# Antibody mutations against Roseburia acylphosphatase

The target is acylphosphatase from Roseburia: MEIRQHLNVYGRVQGVGFRYRAKRMADALELTGTVRNMEDGSVELEVQGDDRLIEEYIDRLCHSSYIFVSRIERCDREPVSEQDFRILDYY

Starting antibody Fv, each chain numbered sequentially: VH: QVQLVQSGAEVKKPGASVKVSCKASGYTFTFRFINWVRQAPGQGLEWMGWINPEDGDTNYAQKVQGRVTMTADTSTSTAYMDLRSLRSDDTAVYYCAREGYDRSSNVIVLSFVWGQGTTVTVSS VL: DIVMTQTPLSLSVTPGQPASISCKSSQSLLYNNRNTYLYWYLQKPGQPPQLLIYEASYRLSGVPDRFSGSGSGTDFTLKISRVEAEDVGIYYCMQALGRRFTFGQGTKVEIK

Backbone model:
């Protein structure tokens, strides 16, 4: 089933290659969405696609010697028309 | 269902080595770190280190640095902890614990799945 | 490594009475002025440790609201507002900063 999720990702997640990993994994699983760094040190992530692939995506994102995800807050969003996964600039 | 099944109890003499195994199932073995934690009789939990099964990277607690080697065999989904130069104060239950995330709510939070424990007794 | 110090190490509580456990870390567990890498576990007899409180003050889903965590920086407290028989076990604080975990010594809670 196609769904969209909004994720706020906390931990040692900025300056450690997390956004590029998020894009690489999303592209490999054919998921769409966005990722950006937030001023509070967290990462905001929206991901859309098959619900079982989104669960796999989250599992793979959390695995790294340099990236340490301590917590993710997630909620549902309405799916949108979207064709890729993009890294957005920090605001 | 995630499971970690550990090898059986060991009795060793001081100066020997012990190698405890931890066979994982129910998830992709290379996707999660395996931690080792021990608990001496009547004492608290003591973290020994972790291994990343994907690349073999390790990080050891200072107290056991130089005496411990943690390895992983991805073909059998099994992690190993090898503790050398055993002393009587190494007598403990040794646990493997997979790093994971609790997903029972809209919050995903660091958690562990624990093996059943392996009793290692070091006595003369 | 970060040292975690719990007090008391043992606590005998009359059923229905409150309990309080202190945990002090040798350095601040606050990361990026946002995340506090402090966790509370309960190890019931014959069971693996189970998570109660994450990031100092948040209850895991399914944990009774009689459990509460507080504190920041280096000083943390777990409170049980009314101790019940099922709360017996050893309570640990654990820090996770830098993915190098350390536990407090544990606090054994018993019913008297």
């Amino acid at each position: 089933m196609e769904i969209r999720q909004h994720l706020n990702v906390y931990g040692r997640v900025q300056g450690v290659g997390f956004r590029y990993r998020a894009k690489r994994m999303a592209d490999a699983l054919e998921l769409t969405g966005t990722v950006r760094n937030m001023e509070d040190g967290s990462v905001e992530l929206e991901v859309q696609g098959d619900d079982r692939l989104i669960e796999e995506y989250i599992d793979r994102l959390c695995h790294s010697s340099y990236i340490f995800v301590s917590r993710i807050e997630r909620c549902d969003r309405e799916p949108v028309s979207e064709q890729d996964f993009r890294i957005l600039d920090y605001y | 269902q995630v499971q970690l099944v550990q090898s059986g109890a060991e009795v060793k003499k001081p100066g020997a080595s012990v190698k405890v195994s931890c066979k994982a199932s129910g998830y992709t073995f290379t996707f999660r770190f395996i931690n080792w934690v021990r608990q001496a009789p009547g004492q608290g939990l003591e973290w020994m280190g972790w291994i990343n099964p994907e690349d073999g990277d390790t990080n050891y607690a200072q107290k056991v640095q130089g005496r411990v080697t943690m390895t992983a065999d991805t073909s059998t989904s099994t992690a190993y902890m090898d503790l050398r130069s055993l002393r009587s104060d190494d007598t403990a239950v040794y646990y493997c614990a997979r790093e994971g995330y609790d997903r029972s709510s809209n919050v995903i939070v660091l958690s562990f799945v624990w093996g059943q424990g392996t009793t290692v007794t070091v006595s003369s | 490594d970060i040292v975690m110090t719990q007090t008391p190490l043992s606590l005998s509580v009359t059923p229905g009475q409150p309990a309080s456990i202190s945990c002090k870390s040798s350095q601040s567990l606050l990361y990026n002025n946002r995340n506090t890498y402090l966790y509370w576990y309960l190890q019931k007899p014959g069971q693996p440790p189970q998570l109660l409180i994450y990031e100092a003050s948040y209850r895991l889903s399914g944990v009774p609201d009689r459990f509460s965590g507080s504190g920041s920086g280096t000083d943390f407290t777990l409170k049980i507002s009314r101790v019940e028989a099922e709360d017996v076990g050893i309570y640990y604080c654990m820090q996770a900063l830098g993915r190098r975990f350390t536990f407090g010594q544990g606090t054994k809670v018993e019913i008297k």

All structures here are predicted, and every verdict on binding is computed from them rather than measured.

## Light-chain Tyr54Asp and Arg99Tyr

How do these framework and CDR-L3 mutations compare with the starting parent?

Prediction: The mutant ranks far lower and cannot be placed reliably. In the parent, Tyr54 lies against target Arg71, while Arg99 hydrogen-bonds to the target backbone at Ser64 and Ile67 and rests on Phe68. Either loss could be responsible.

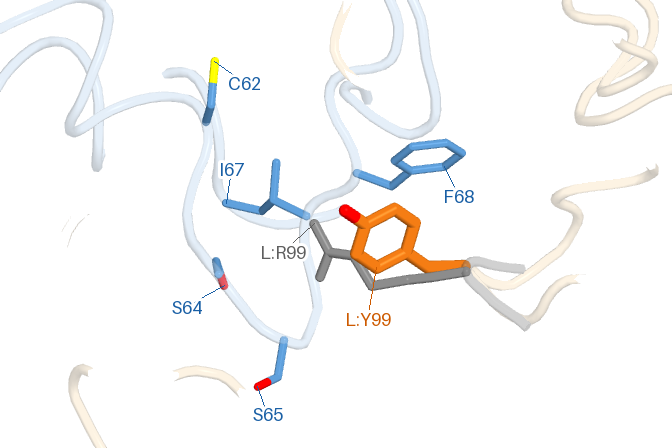
Light-chain Arg99Tyr near target Ser64, Ile67 and Phe68, with the old side chain gray, the new one orange and target residues blue. These views use one predicted model apiece and draw its polar contacts as dashes; the text goes by what most predictions agree on, which may be fewer bonds.

## Heavy-chain Phe33Trp and light-chain Arg99Thr

What follows from enlarging a CDR-H1 ring while shortening Arg99?

Prediction: The calculation strongly disfavors the pair and finds no dependable pose. Phe33 normally covers the target's His63–Ser65 loop. Tryptophan may crowd it, or threonine may fall short of arginine's backbone partners.

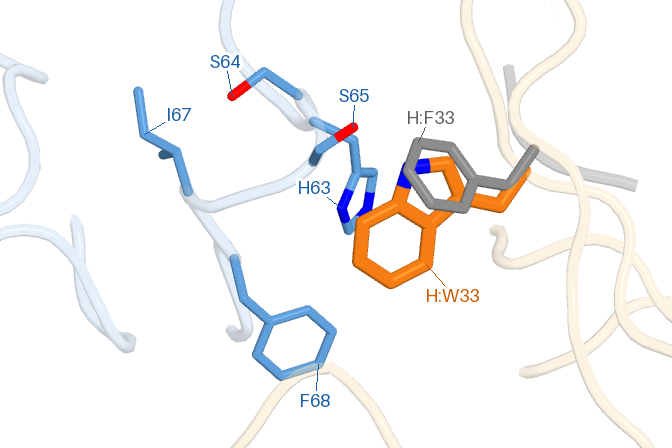
Heavy-chain Phe33Trp beside target His63, Ser64 and Ser65.

## Heavy-chain Asn106Thr and Phe112Trp

How does this CDR-H3 pair fare?

Prediction: It scores above the parent and replaces it. Thr106 keeps the backbone hydrogen bond to target Arg74, and heavy-chain Ser104 gains a bond to that residue. Neither ring at 112 makes lasting target contact. The loop may be better shaped, but neither mutation can be credited separately.

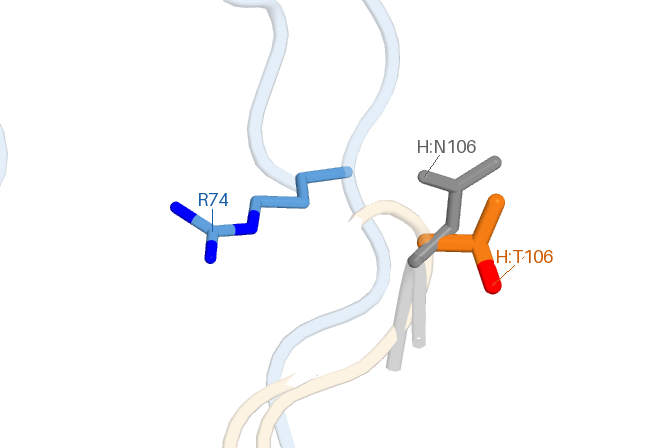
Heavy-chain Asn106Thr beside target Arg74.

## Light-chain Tyr37Phe and Arg99Asn

What happens when CDR-L1 loses a hydroxyl and CDR-L3 a charge?

Prediction: The mutant ranks lower. Phe37 still meets target Phe68 and Ser70 but loses the hydrogen bond to Arg12's backbone. Asn99 only grazes the target, forfeiting arginine's bonds and packing. Heavy-chain Glu54 also loses its bond to target His63.

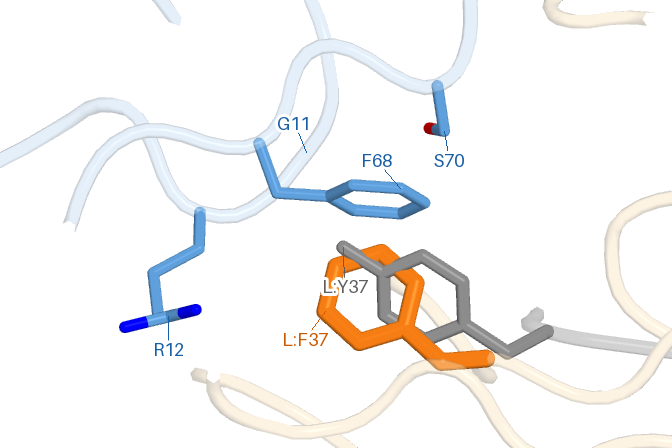
Light-chain Tyr37Phe among target Gly11, Arg12, Phe68 and Ser70.

## Light-chain Tyr37Phe

What does this mutation do alone?

Prediction: It scores level with the parent, which is retained. The ring packs against target Gly11, Phe68 and Ser70, and the bond to Arg12 seems dispensable. This points to Arg99Asn as the previous mutant's likely liability.

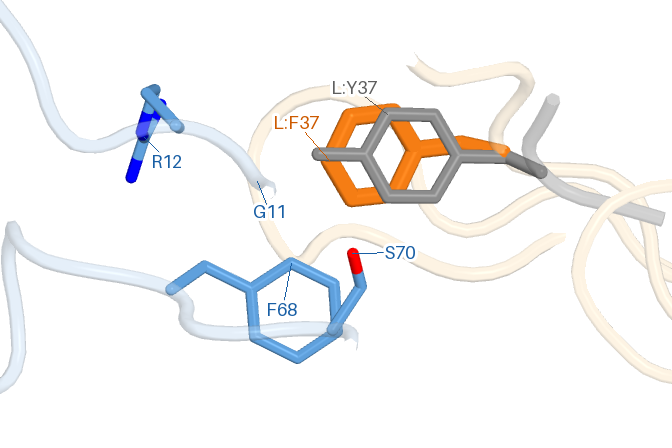
Light-chain Tyr37Phe with target Gly11, Arg12, Phe68 and Ser70.

## Heavy-chain Leu110Pro and light-chain Arg34Gly

How do proline in CDR-H3 and glycine in CDR-L1 compare with the parent?

Prediction: They score far below it, with no trustworthy pose. Leu110 ordinarily touches target Phe68 and pairs backbones with Ser70, which proline, lacking an amide hydrogen, could disrupt. Glycine cannot supply Arg34's salt bridge to target Asp40 or its bond to Tyr10.

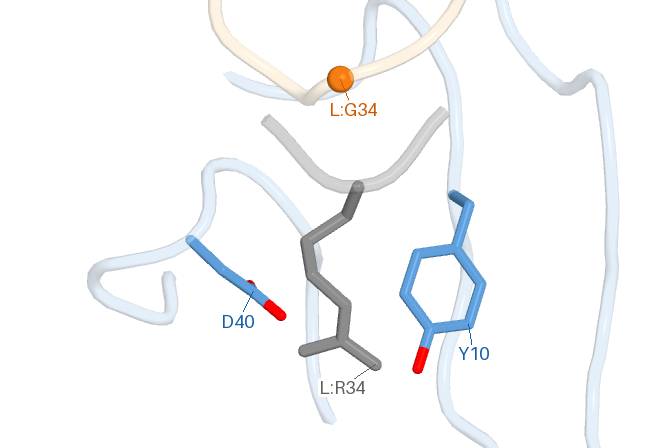
Light-chain Arg34Gly near target Tyr10 and Asp40.

## Heavy-chain Arg32Tyr

What does swapping a charge for a ring do in CDR-H1?

Prediction: The calculation favors this mutant, which becomes the parent. Arginine's salt bridge and packing with target Asp59 give way to a tyrosine hydrogen bond. The contacts alone do not explain the gain, though a neutral, stiffer side chain may cost less to bury against this helix.

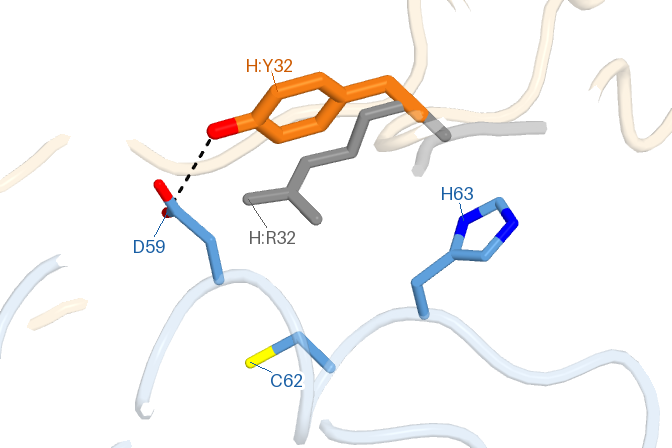
Heavy-chain Arg32Tyr beside target Asp59, Cys62 and His63.

## Heavy-chain Asn52Gly, light-chain Ala96Leu and Arg99Phe

How do these CDR-H2 and CDR-L3 mutations fare together?

Prediction: They rank much lower. Gly52 loses asparagine's hydrogen bonds to target His63 and Ser65. Leu96 keeps alanine's contact with target Phe68, while Phe99 lies against Tyr66 without arginine's backbone bonds. Losing polar anchors on this target loop plausibly explains the drop.

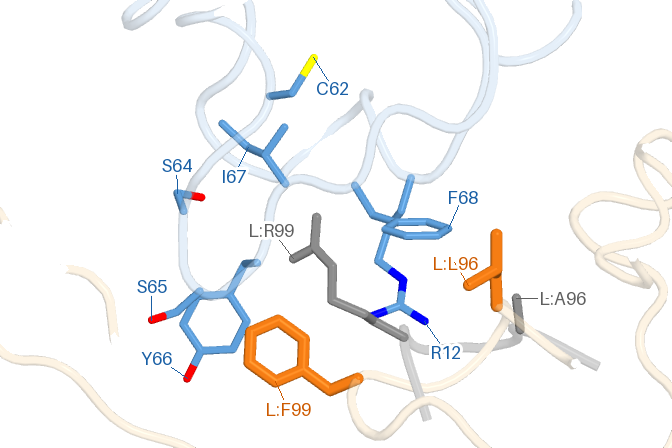
Light-chain Arg99Phe and Ala96Leu near target Ser64, Tyr66, Ile67 and Phe68.

## Light-chain Phe101Met

What does a flexible side chain do at this CDR-L3 position?

Prediction: The mutant is disfavored by the calculation. Phenylalanine touches target Phe68, whereas methionine makes no stable contact, and heavy-chain Arg103 loses its bond to target Glu55's backbone. A ring here may help support the binding site's shape.

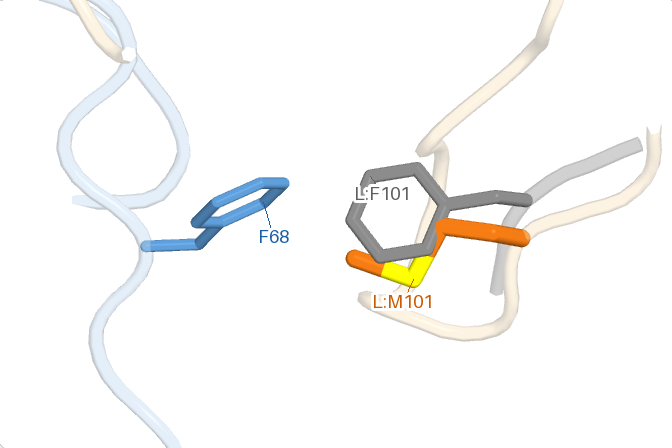
Light-chain Phe101Met near target Phe68.

## Light-chain Gly98Gln

Does adding a side chain in CDR-L3 matter here?

Prediction: The ranking is essentially unchanged, and the parent stays. Both residues merely brush target Arg12, suggesting a tolerant edge position.

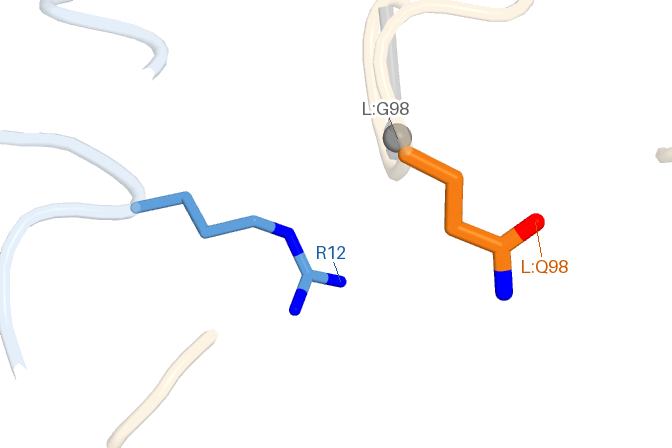
Light-chain Gly98Gln near target Arg12.

## Heavy-chain Phe31Lys, Phe33Thr and Glu54Phe

What comes of altering CDR-H1 and CDR-H2 together?

Prediction: The mutant scores below the parent. Lys31 trades packing on target Arg60 for a salt bridge to Asp59, keeping its backbone bond to His63. Thr33 no longer covers the target's His63–Ser65 loop, and Phe54 loses glutamate's bond to His63. These losses apparently outweigh the new charge pair.

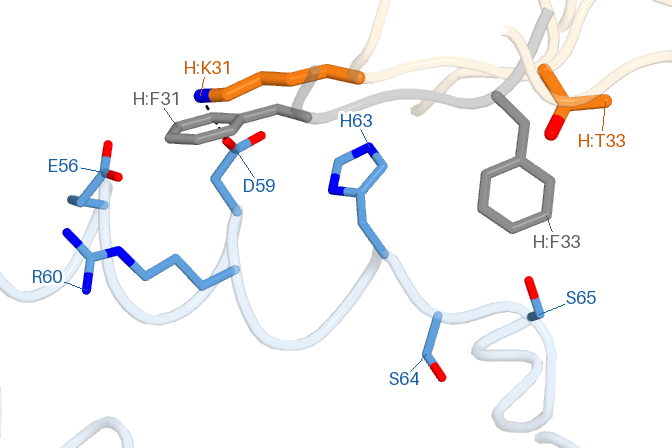
Heavy-chain Phe31Lys and Phe33Thr near target Asp59, Arg60, His63 and Ser65.

## Heavy-chain Tyr32Leu, Ser105Asp and light-chain Tyr37Arg

Where do these CDR-H1, CDR-H3 and CDR-L1 mutations rank?

Prediction: They rank far lower, and the pose is uncertain. Leucine cannot make Tyr32's bond to target Asp59, and Arg37 would replace a ring against target Phe68 with a charge near Arg12. Ser105 only skims target Arg74. No single cause is isolated.

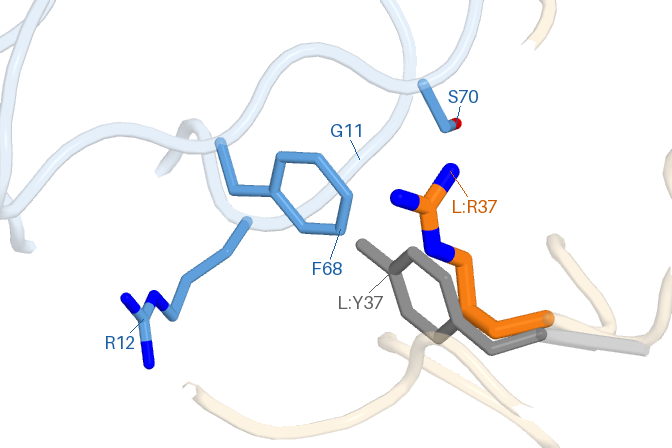
Light-chain Tyr37Arg, laid onto the parent's pose, with target Gly11, Arg12, Phe68 and Ser70.

## Light-chain Phe101Tyr

What does adding a hydroxyl to this ring do?

Prediction: The mutant ranks higher and is carried forward. Tyr101 has only slight contact with target Phe68, and light-chain Tyr37 stops packing against target Gly11, so the contacts do not explain the gain. Together with the methionine result, it suggests an aromatic ring suits this position.

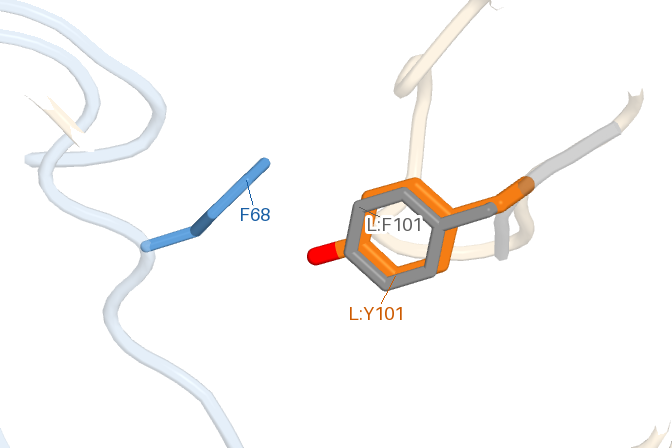
Light-chain Phe101Tyr near target Phe68.

## Light-chain Glu55Trp

How does a large ring fare in CDR-L2?

Prediction: It is heavily disfavored by the calculation. Tryptophan keeps a hydrogen bond to target Ser70 and packs against Tyr10 and Arg71, but glutamate's salt bridge to Arg71 disappears. Heavy-chain Asn52 and Arg103 also lose hydrogen bonds. Added bulk seems a poor substitute for the matched charge.

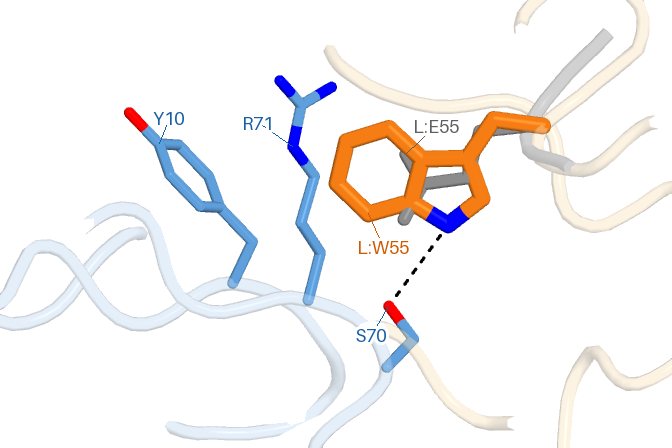
Light-chain Glu55Trp beside target Tyr10, Ser70 and Arg71.

## Heavy-chain Asp55Ala, light-chain Tyr31Val and Tyr54Leu

What do smaller residues in CDR-H2, CDR-L1 and the framework do?

Prediction: The combination scores above the parent and succeeds it. Ala55 gives up a faint contact with target Ser65, and Val31 leaves target Gly11 and Arg12. Leu54 packs against target Arg71, which tyrosine only grazes in the parent. Heavy-chain Val109 also reaches Arg71, while light-chain Asn32 and Thr36 meet target Gly41 and Gly11. The surfaces may fit more closely, though the credit cannot be divided.

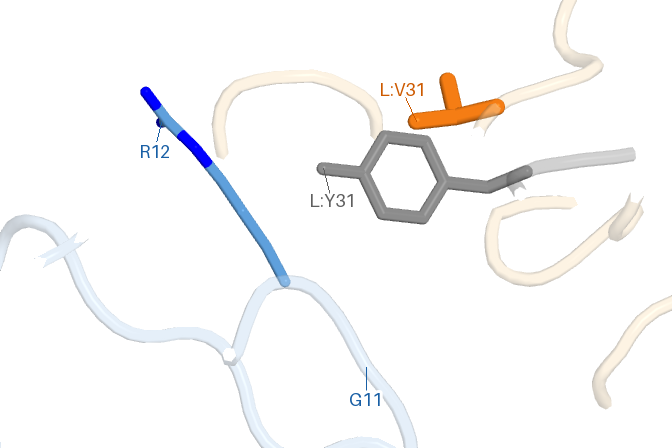
Light-chain Tyr31Val near target Gly11 and Arg12.

## Heavy-chain Thr30Gln, Tyr101Met and Ser104Tyr

How does this set of CDR-H1 and CDR-H3 mutations compare?

Prediction: The mutant falls far below the parent. Gln30 loses the backbone bond to target His63, and Tyr104 the one to Arg74. Met101 loses tyrosine's packing against target Cys62 and Val69 and its bond to Val69's backbone. Any of these losses could contribute.

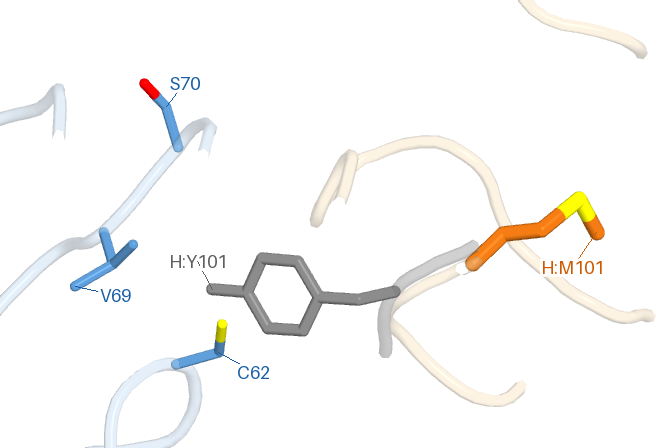
Heavy-chain Tyr101Met near target Cys62, Val69 and Ser70.

## What the predictions favor

The best design ranks far above the start, with a confidently modelled interface. It carries heavy-chain Arg32Tyr, Asp55Ala, Asn106Thr and Phe112Trp, plus light-chain Tyr31Val, Tyr54Leu and Phe101Tyr.

Its sequence is: VH: QVQLVQSGAEVKKPGASVKVSCKASGYTFTFYFINWVRQAPGQGLEWMGWINPEAGDTNYAQKVQGRVTMTADTSTSTAYMDLRSLRSDDTAVYYCAREGYDRSSTVIVLSWVWGQGTTVTVSS VL: DIVMTQTPLSLSVTPGQPASISCKSSQSLLVNNRNTYLYWYLQKPGQPPQLLILEASYRLSGVPDRFSGSGSGTDFTLKISRVEAEDVGIYYCMQALGRRYTFGQGTKVEIK

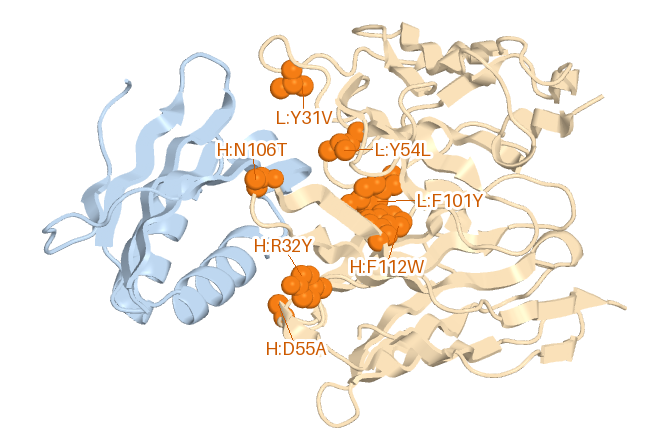
The final complex, with the target pale blue, the antibody pale orange and side chains differing from the start as orange spheres.

Along the target's Phe68–Arg74 strand, the predictions favor backbone pairing by heavy-chain Thr106, Ile108 and Leu110, with heavy-chain Tyr101 against Cys62 and Val69. Target Phe68 takes nonpolar neighbors, including either ring tried at light-chain 37. Target Arg71 suits an acid at light-chain 55, with aliphatic packing nearby.

The target's His63–Ile67 loop appears to want heavy-chain Phe33 as a cover and hydrogen bonds from heavy-chain Asn52 and Glu54 and light-chain Arg99. Heavy-chain Arg103 and light-chain Arg34 complement the target's acidic patches, while tyrosine is preferred to arginine at heavy-chain 32. Light-chain 101 favors an aromatic residue, especially tyrosine.

The predictions argue against tryptophan at light-chain 55 and methionine at light-chain 101. Replacing light-chain Arg99, putting proline in the paired CDR-H3 stretch or stripping contacts from the target's His63 loop also looks risky, though that evidence comes from combined mutations.